The target is a cystatin domain-containing protein from Bilateria, and the sequence may represent just one domain of it.

Target sequence: MMCGGAKPAEPADKETQDLVDLMKPHYEGKSGENCAEFTAISVSKQVVAGMNFFVKVHTGNEKYVHLRIYRPLPNQGDPSLHSFQQNKNKEDPIGFFD

The starting design is a minibinder of 64 residues: GLSKKELRRVGKRMAKNSPGKTDDQVYQEYYNVAEENGLSEKEAMEFVAEFVPVLKKERARQAQ

Folding the sequences together gives this model.
Amino acid sequence: MMCGGAKPAEPADKETQDLVDLMKPHYEGKSGENCAEFTAISVSKQVVAGMNFFVKVHTGNEKYVHLRIYRPLPNQGDPSLHSFQQNKNKEDPIGFFD
Amino acid sequence: GLSKKELRRVGKRMAKNSPGKTDDQVYQEYYNVAEENGLSEKEAMEFVAEFVPVLKKERARQAQ
């Protein structure tokens, strides 16, 4: 059940992987991390004026990060990396975070 | 599902019935209604985009 927030997590699809690929240089620049892999595993989506994507990303060697990506409404700008959480585990739930 | 014309009527009614809901809650409802009526994700987001200004105008009107 969605209740005022992000939808339940689902397996990442091509759309999500494409967004994650776009965010990789931004994530690496902000975090200082150099990721051997950057594979979207699962995603929780939230409609706002646009779409928020909360994505579990495998960065290699059983290490995970969670990304928050904002995609504006059509024709209103490019996706951006809002924030991220490092040092996540494979089984940590993905959903809304600031 | 509903015709495009019927969806637009629903969208206008949803704006009028928005007191007590945040903008994001109403945007999510717009998206859900569009999806439930067979619109693709892209079309559903376009529907949301169409009604963002409609909601803002209606909230301003109701605040007077």
């Amino acid at each position: 059940m969605m209740c005022g927030g992000a939808k339940p997590a689902e397996p990442a699809d091509k759309e999500t992987q494409d967004l994650v690929d776009l965010m990789k240089p931004h994530y690496e620049g902000k975090s200082g991390e150099n990721c051997a892999e950057f594979t979207a595993i699962s995603v929780s989506k939230q409609v706002v004026a646009g779409m928020n994507f909360f994505v579990k990303v495998h960065t290699g060697n059983e290490k995970y990060v969670h990304l928050r990506i904002y995609r504006p409404l059509p024709n209103q700008g490019d996706p951006s990396l809002h924030s991220f959480q490092q040092n996540k585990n494979k089984e940590d739930p993905i959903g809304f975070f600031d | 599902g509903l015709s495009k014309k019927e969806l637009r009527r629903v969208g206008k009614r949803m704006a009028k019935n928005s007191p007590g809901k945040t903008d994001d809650q109403v945007y999510q409802e717009y998206y859900n209604v569009a999806e439930e009526n067979g619109l693709s994700e892209k079309e559903a987001m376009e529907f949301v985009a169409e009604f963002v200004p409609v909601l803002k105008k209606e909230r301003a009107r109701q605040a007077q």

The binder meets the target with its second and third helices. On helix 2, D24 rests against the target's loop residue V48, and Y27 against V48 and A49. The binder's Q28 lies along target strand residue V47 and hydrogen-bonds to its backbone, while Y31 covers target V47 and M51.

On helix 3, the binder's M45 reaches target G50, M51, L73 and P74, and the binder's A49 also meets L73. Binder E41 forms a salt bridge with target K45 but sits near the like charge of target E15.

Each trial edits the template, meaning the best design so far. Every structure, and every gain, loss or tie described here, is a computed estimate rather than a measurement.

## Trial 1: E41->V

Variant E41->V has lower predicted affinity for the target than the template. Valine removes the repulsion between this helix 3 position and target E15, but also gives up the salt bridge to target K45. The variant cannot be placed reliably on the target, so its contacts are unknown; the missing charge is a plausible cause.

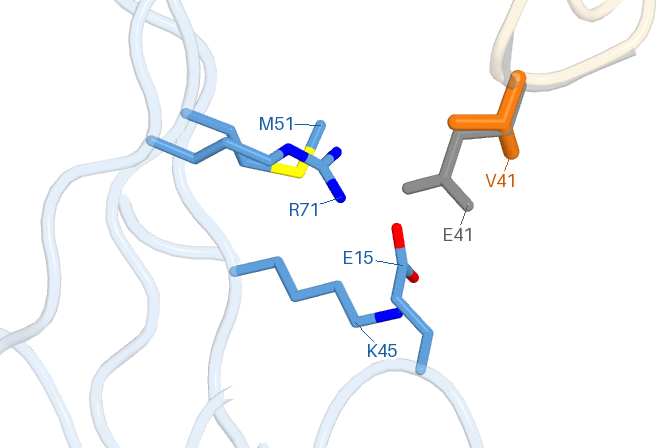
E41->V near target E15, K45, M51 and R71, with the old side chain in gray, the new one in orange and target residues in blue. Only one of the repeated predictions is pictured each time, with dashes for its possible hydrogen bonds; some don't hold up in repeat predictions, and the text doesn't count them.

## Trial 2: V48->I

Once V48->I is introduced on binder helix 3, the predicted interaction strengthens. The valine only grazes target V48 and L73, whereas isoleucine, one carbon larger, settles against L73 and probably fills the space better. Nearby, binder M45 leaves L73, and binder E41 gains a contact with target M51 and a salt bridge to R71. This variant becomes the template.

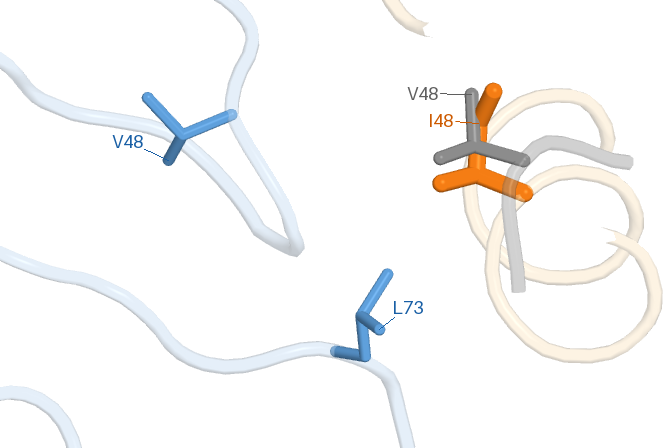
The binder's V48->I edit beside the target's V48 and L73.

## Trial 3: M45->Y

In the M45->Y variant, the modelled interaction is greatly weakened. In the template, this helix 3 methionine lies against target V47, G50 and P74. Tyrosine yields no dependable bound arrangement, perhaps because a rigid ring cannot follow a surface that suits a flexible chain.

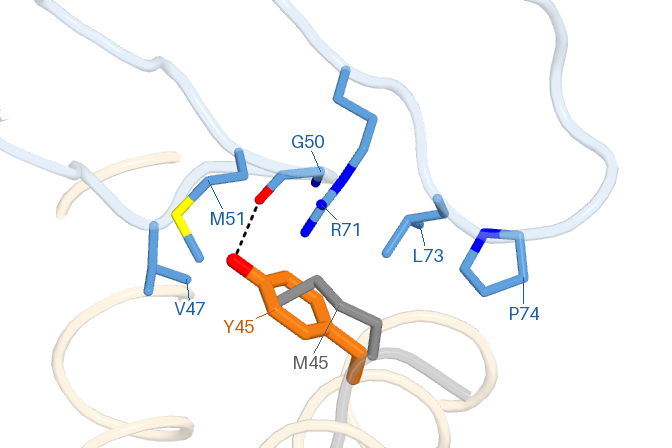
M45->Y with target V47, G50, M51, R71, L73 and P74.

## Trial 4: E41->R

With E41->R, the predicted affinity falls sharply. The glutamate pairs with target K45 and R71 and leans on M51, while the arginine variant has no trustworthy placement. Arginine could in principle pair with target E15, but repulsion from K45 and R71 likely matters more.

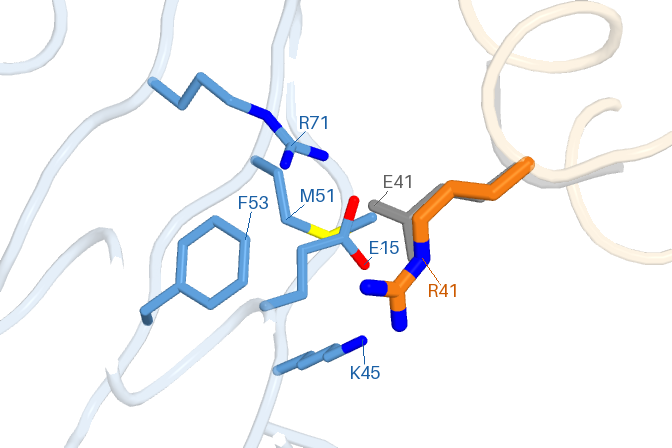
E41->R, overlaid on the earlier design's pose, with target E15, K45, M51, F53 and R71.

## Trial 5: D24->A

The D24->A variant is expected to lose much of its affinity. Aspartate on helix 2 rests against target V48, and alanine keeps no consistent contact with the target. A methyl group is apparently too short to reach that loop, and it also lacks aspartate's polar end.

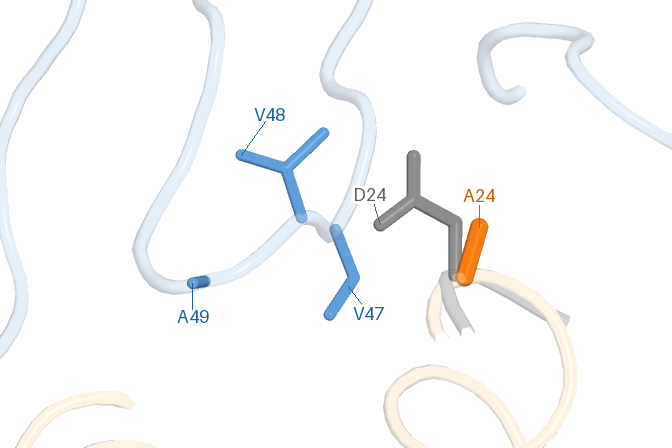
D24->A beside target V47, V48 and A49.

## Trial 6: Y27->Q

Variant Y27->Q has far lower predicted affinity than the template. The tyrosine on helix 2 covers target V48 and A49, and glutamine trades that coverage for a hydrogen bond to the A49 backbone. The bond seems poor compensation for a broad ring over nonpolar loop residues.

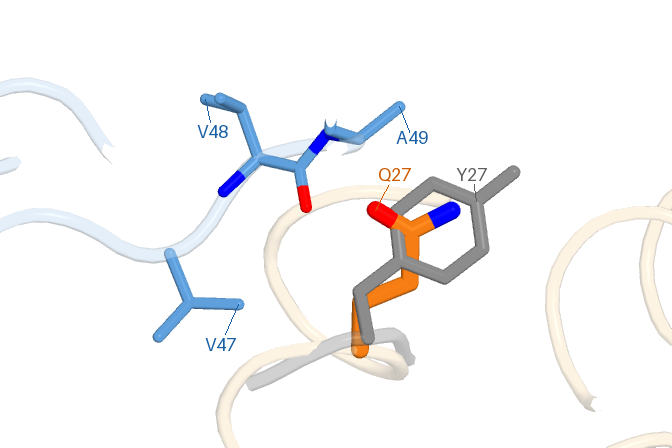
Y27->Q beside target V47, V48 and A49.

## Trial 7: E46->R

Once E46->R is introduced, the predicted interaction is essentially unaltered, and the edit is not kept. Both side chains only brush target P74 from helix 3. Neither has a charged partner on the target, which may be why reversing the charge matters so little.

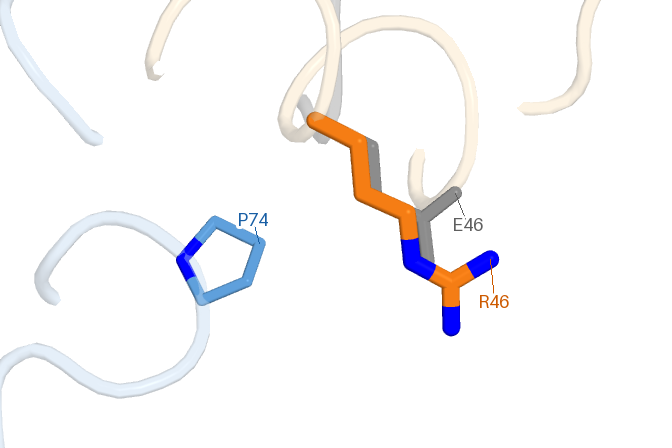
E46->R next to target P74.

## Trial 8: D24->G

In the D24->G variant, the computed interaction is weakened. The contact with target V48 disappears, leaving glycine only a faint approach to V47, although binder M45 regains target L73. Losing the side chain probably hurts, as with alanine, but the contacts do not clearly explain why glycine costs less.

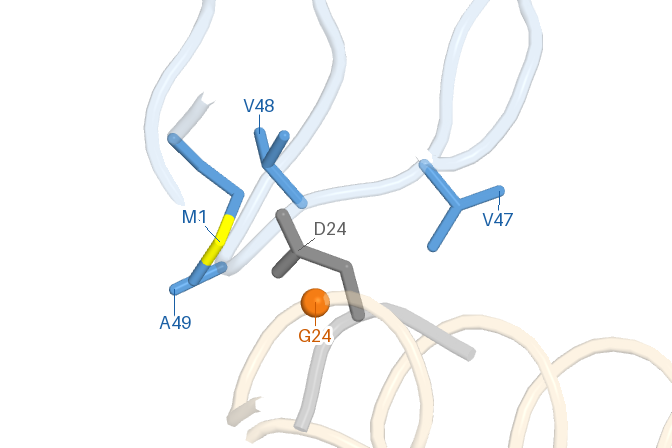
D24->G with target M1, V47, V48 and A49.

## Trial 9: D24->N

With D24->N, the predicted affinity rises. Asparagine rests against target V48 just as aspartate does, so the contacts alone do not account for the gain. One possibility is that a neutral amide of the same size is easier to shield from water beside a valine than a charged carboxylate is. The template now carries I48 and N24.

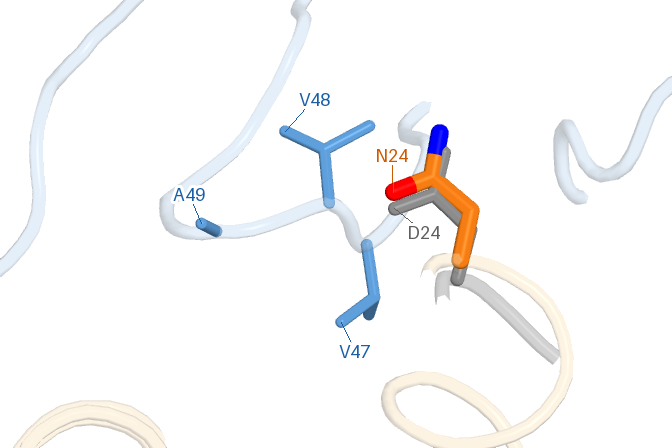
D24->N beside target V47, V48 and A49.

## Trial 10: Q28->L

The Q28->L variant is expected to keep about the template's affinity, and is not carried forward. Leucine on helix 2 still lies against target V47 but cannot hydrogen-bond to its backbone. Binder Y31 also leaves target M51, and a salt bridge between binder E35 and target K7 is lost. Either these interactions contribute little or the more hydrophobic side chain offsets them.

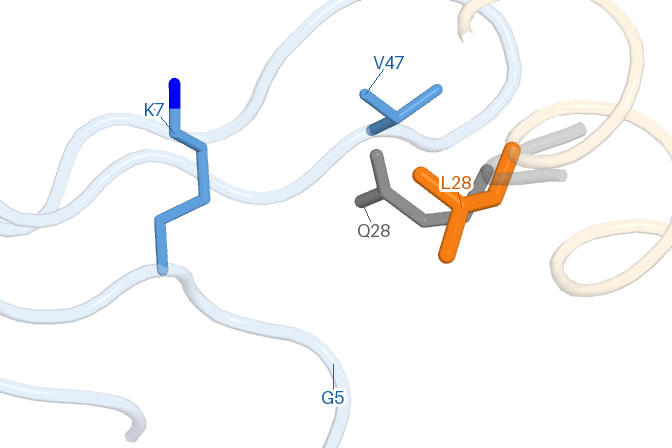
Q28->L with target G5, K7 and V47.

## Trial 11: M45->E

Variant M45->E has much lower predicted affinity than the template. Methionine's nonpolar contacts with target V47, G50 and P74 give way to a complex too uncertain to interpret. Glutamate has a similar reach, but placing its charge against that surface is likely to be costly.

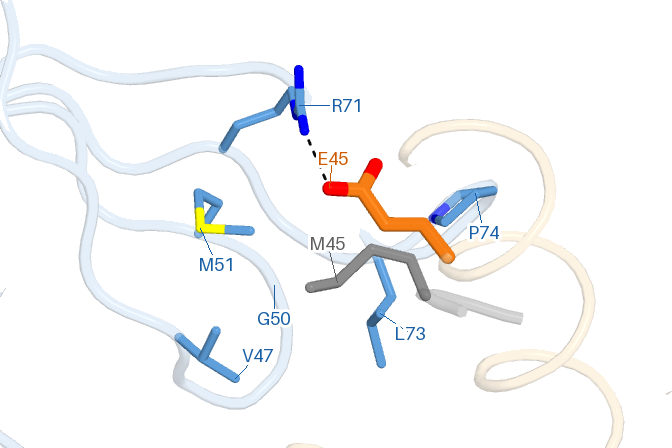
M45->E with target V47, G50, M51, R71, L73 and P74.

## Trial 12: M45->I

Once M45->I is introduced, the modelled interaction weakens greatly. Isoleucine keeps target P74 and picks up M51, but loses V47 and G50, while binder Y31 and E41 both come away from M51. Hydrophobicity alone is evidently insufficient. Together with tyrosine and glutamate, this suggests that the site needs a side chain that is nonpolar, slender and flexible.

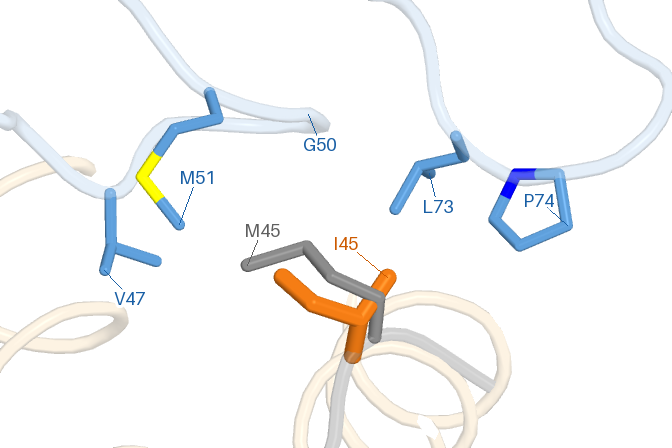
M45->I with target V47, G50, M51, L73 and P74.

## Trial 13: Q28->M

In the Q28->M variant, the predicted interaction is roughly preserved, and the template keeps its glutamine. Methionine only skims target G5 and V47, giving up the backbone hydrogen bond and the closer contact with V47. As with leucine, the tie suggests that this position contributes less than its hydrogen bond might imply.

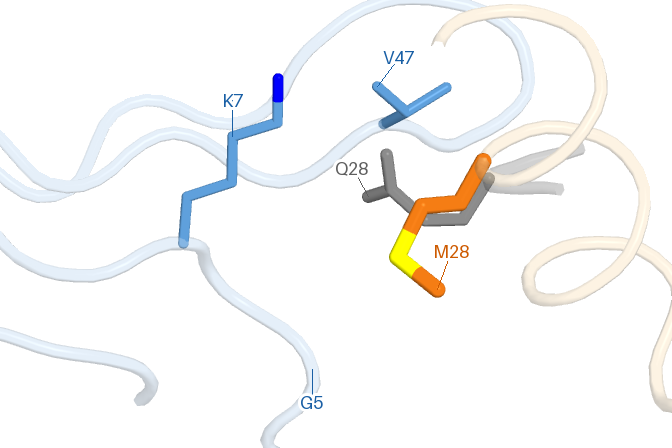
Q28->M with target G5, K7 and V47.

## Trial 14: E41->Q

With E41->Q, the predicted affinity falls. Glutamine has nearly the shape of glutamate, yet it makes only glancing contact with target E15 and K45, without the salt bridges to K45 and R71 or the contact with M51. The negative charge appears to be worth more than the repulsion from E15 costs.

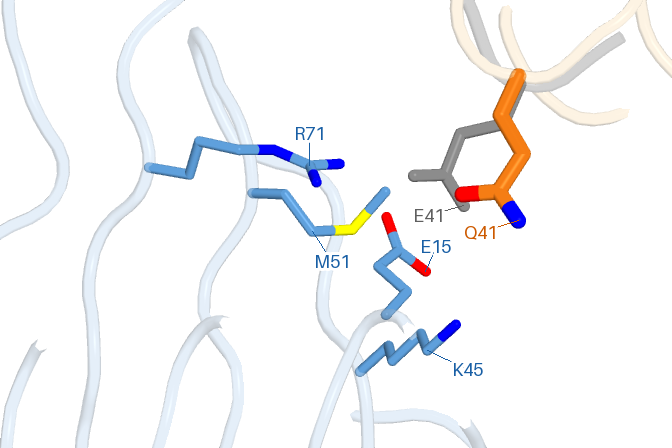
E41->Q with target E15, K45, M51 and R71.

## Trial 15: E41->R

The E41->R variant, now made on the template containing N24, is expected to lose a great deal of affinity. Again no reliable complex emerges to replace glutamate's salt bridges and its contact with target M51. The repeat supports the inference that a positive charge is unwelcome beside target K45 and R71.

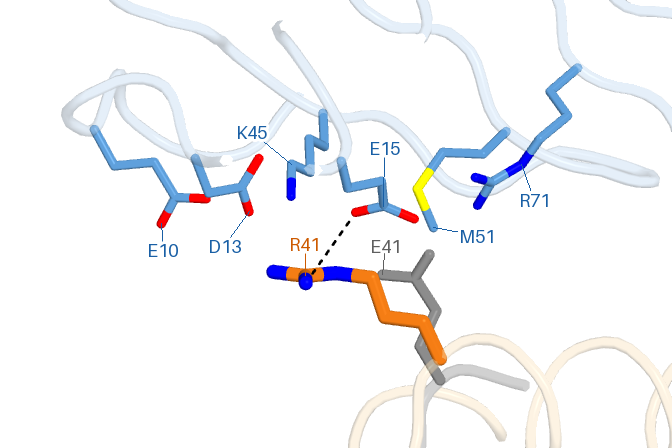
E41->R with target E10, D13, E15, K45, M51 and R71.

## Trial 16: A49->V

Variant A49->V has far lower predicted affinity than the template. The binder's alanine on helix 3 sits against target L73, and valine touches both L73 and P74, while binder E41 loses target M51. Added contact need not mean a better fit: the branched side chain may crowd the loop, and valine is also less favorable in a helix than alanine.

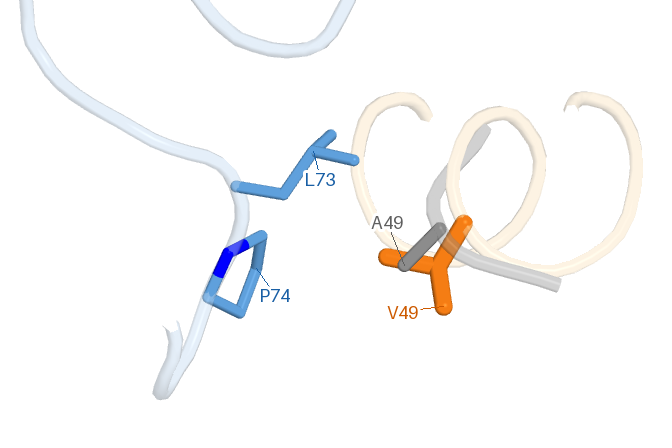
The binder's A49->V edit beside target L73 and P74.

## Trial 17: N24->F

Once N24->F is introduced, the computed interaction weakens markedly. Phenylalanine keeps asparagine's contact with target V48 and extends to target M2, but binder Q28 loses its hydrogen bond to the V47 backbone. Since the edits at position 28 tolerate that loss, it is more likely a sign of the bulky ring disturbing the fit of helix 2 than the cause of the drop.

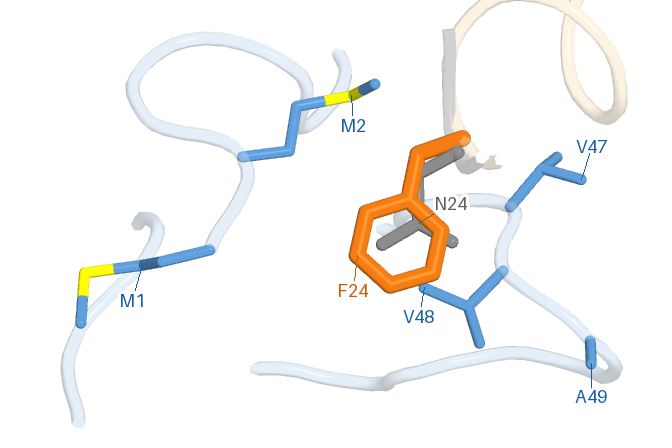
N24->F with target M1, M2, V47, V48 and A49.

## Trial 18: E41->D

In the E41->D variant, the predicted interaction is strengthened, and the edit is kept. Aspartate retains the salt bridge to target R71 and remains near E15, but gives up K45 and M51. Binder M45 now makes contact with target M51. The shorter acid may preserve the useful charge while leaving methionine more room, though the contacts do not establish this.

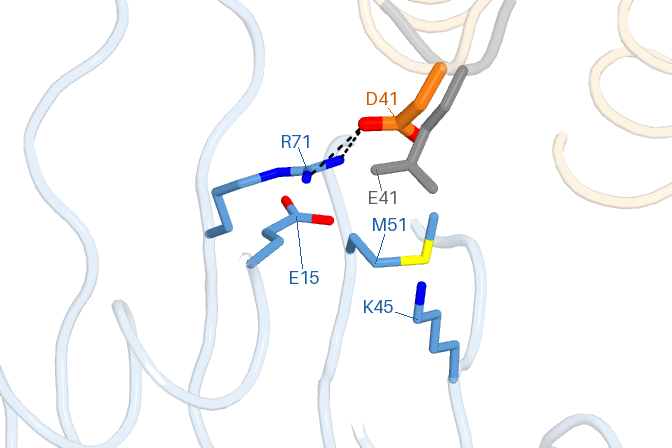
E41->D with target E15, K45, M51 and R71.

## The resulting design

The best design overall combines D24->N + E41->D + V48->I. Its predicted binding is far better than that of the starting design, and its interface is modelled with confidence.

Final sequence: GLSKKELRRVGKRMAKNSPGKTDNQVYQEYYNVAEENGLSDKEAMEFIAEFVPVLKKERARQAQ

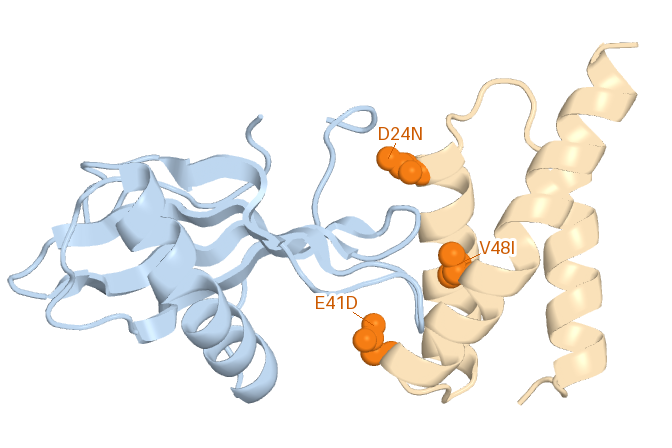
The whole final complex, with the target in pale blue, the binder in pale orange and the side chains that differ from the start as orange spheres.

## What this target wants

The predictions favor a binder that closely fits the target's mostly nonpolar surface from V47 to M51 and at L73 and P74, with an acid alongside to meet R71.

On binder helix 2, they favor a compact polar residue at position 24 against target V48, with asparagine ahead of aspartate. Alanine, glycine and phenylalanine are all disfavored there. Y27 is best kept as a ring over target V48 and A49, since glutamine's hydrogen bond does not replace it. Y31 covers target V47 and M51, but no trial edits it.

On binder helix 3, they favor a negative charge at position 41, preferably aspartate, despite nearby target E15. Neutral replacements fare worse, and arginine far worse. Position 45 wants methionine against target G50, M51 and P74, rather than an aromatic, charged or branched substitute. Against target L73, isoleucine is preferred to valine at binder position 48, while the small alanine is much preferred to valine at 49.

Binder positions 28 and 46 look more permissive, accepting leucine or methionine and arginine respectively with little predicted change. Elsewhere, the predictions favor small adjustments in length or polarity, and argue against adding bulk just to reach more of the target.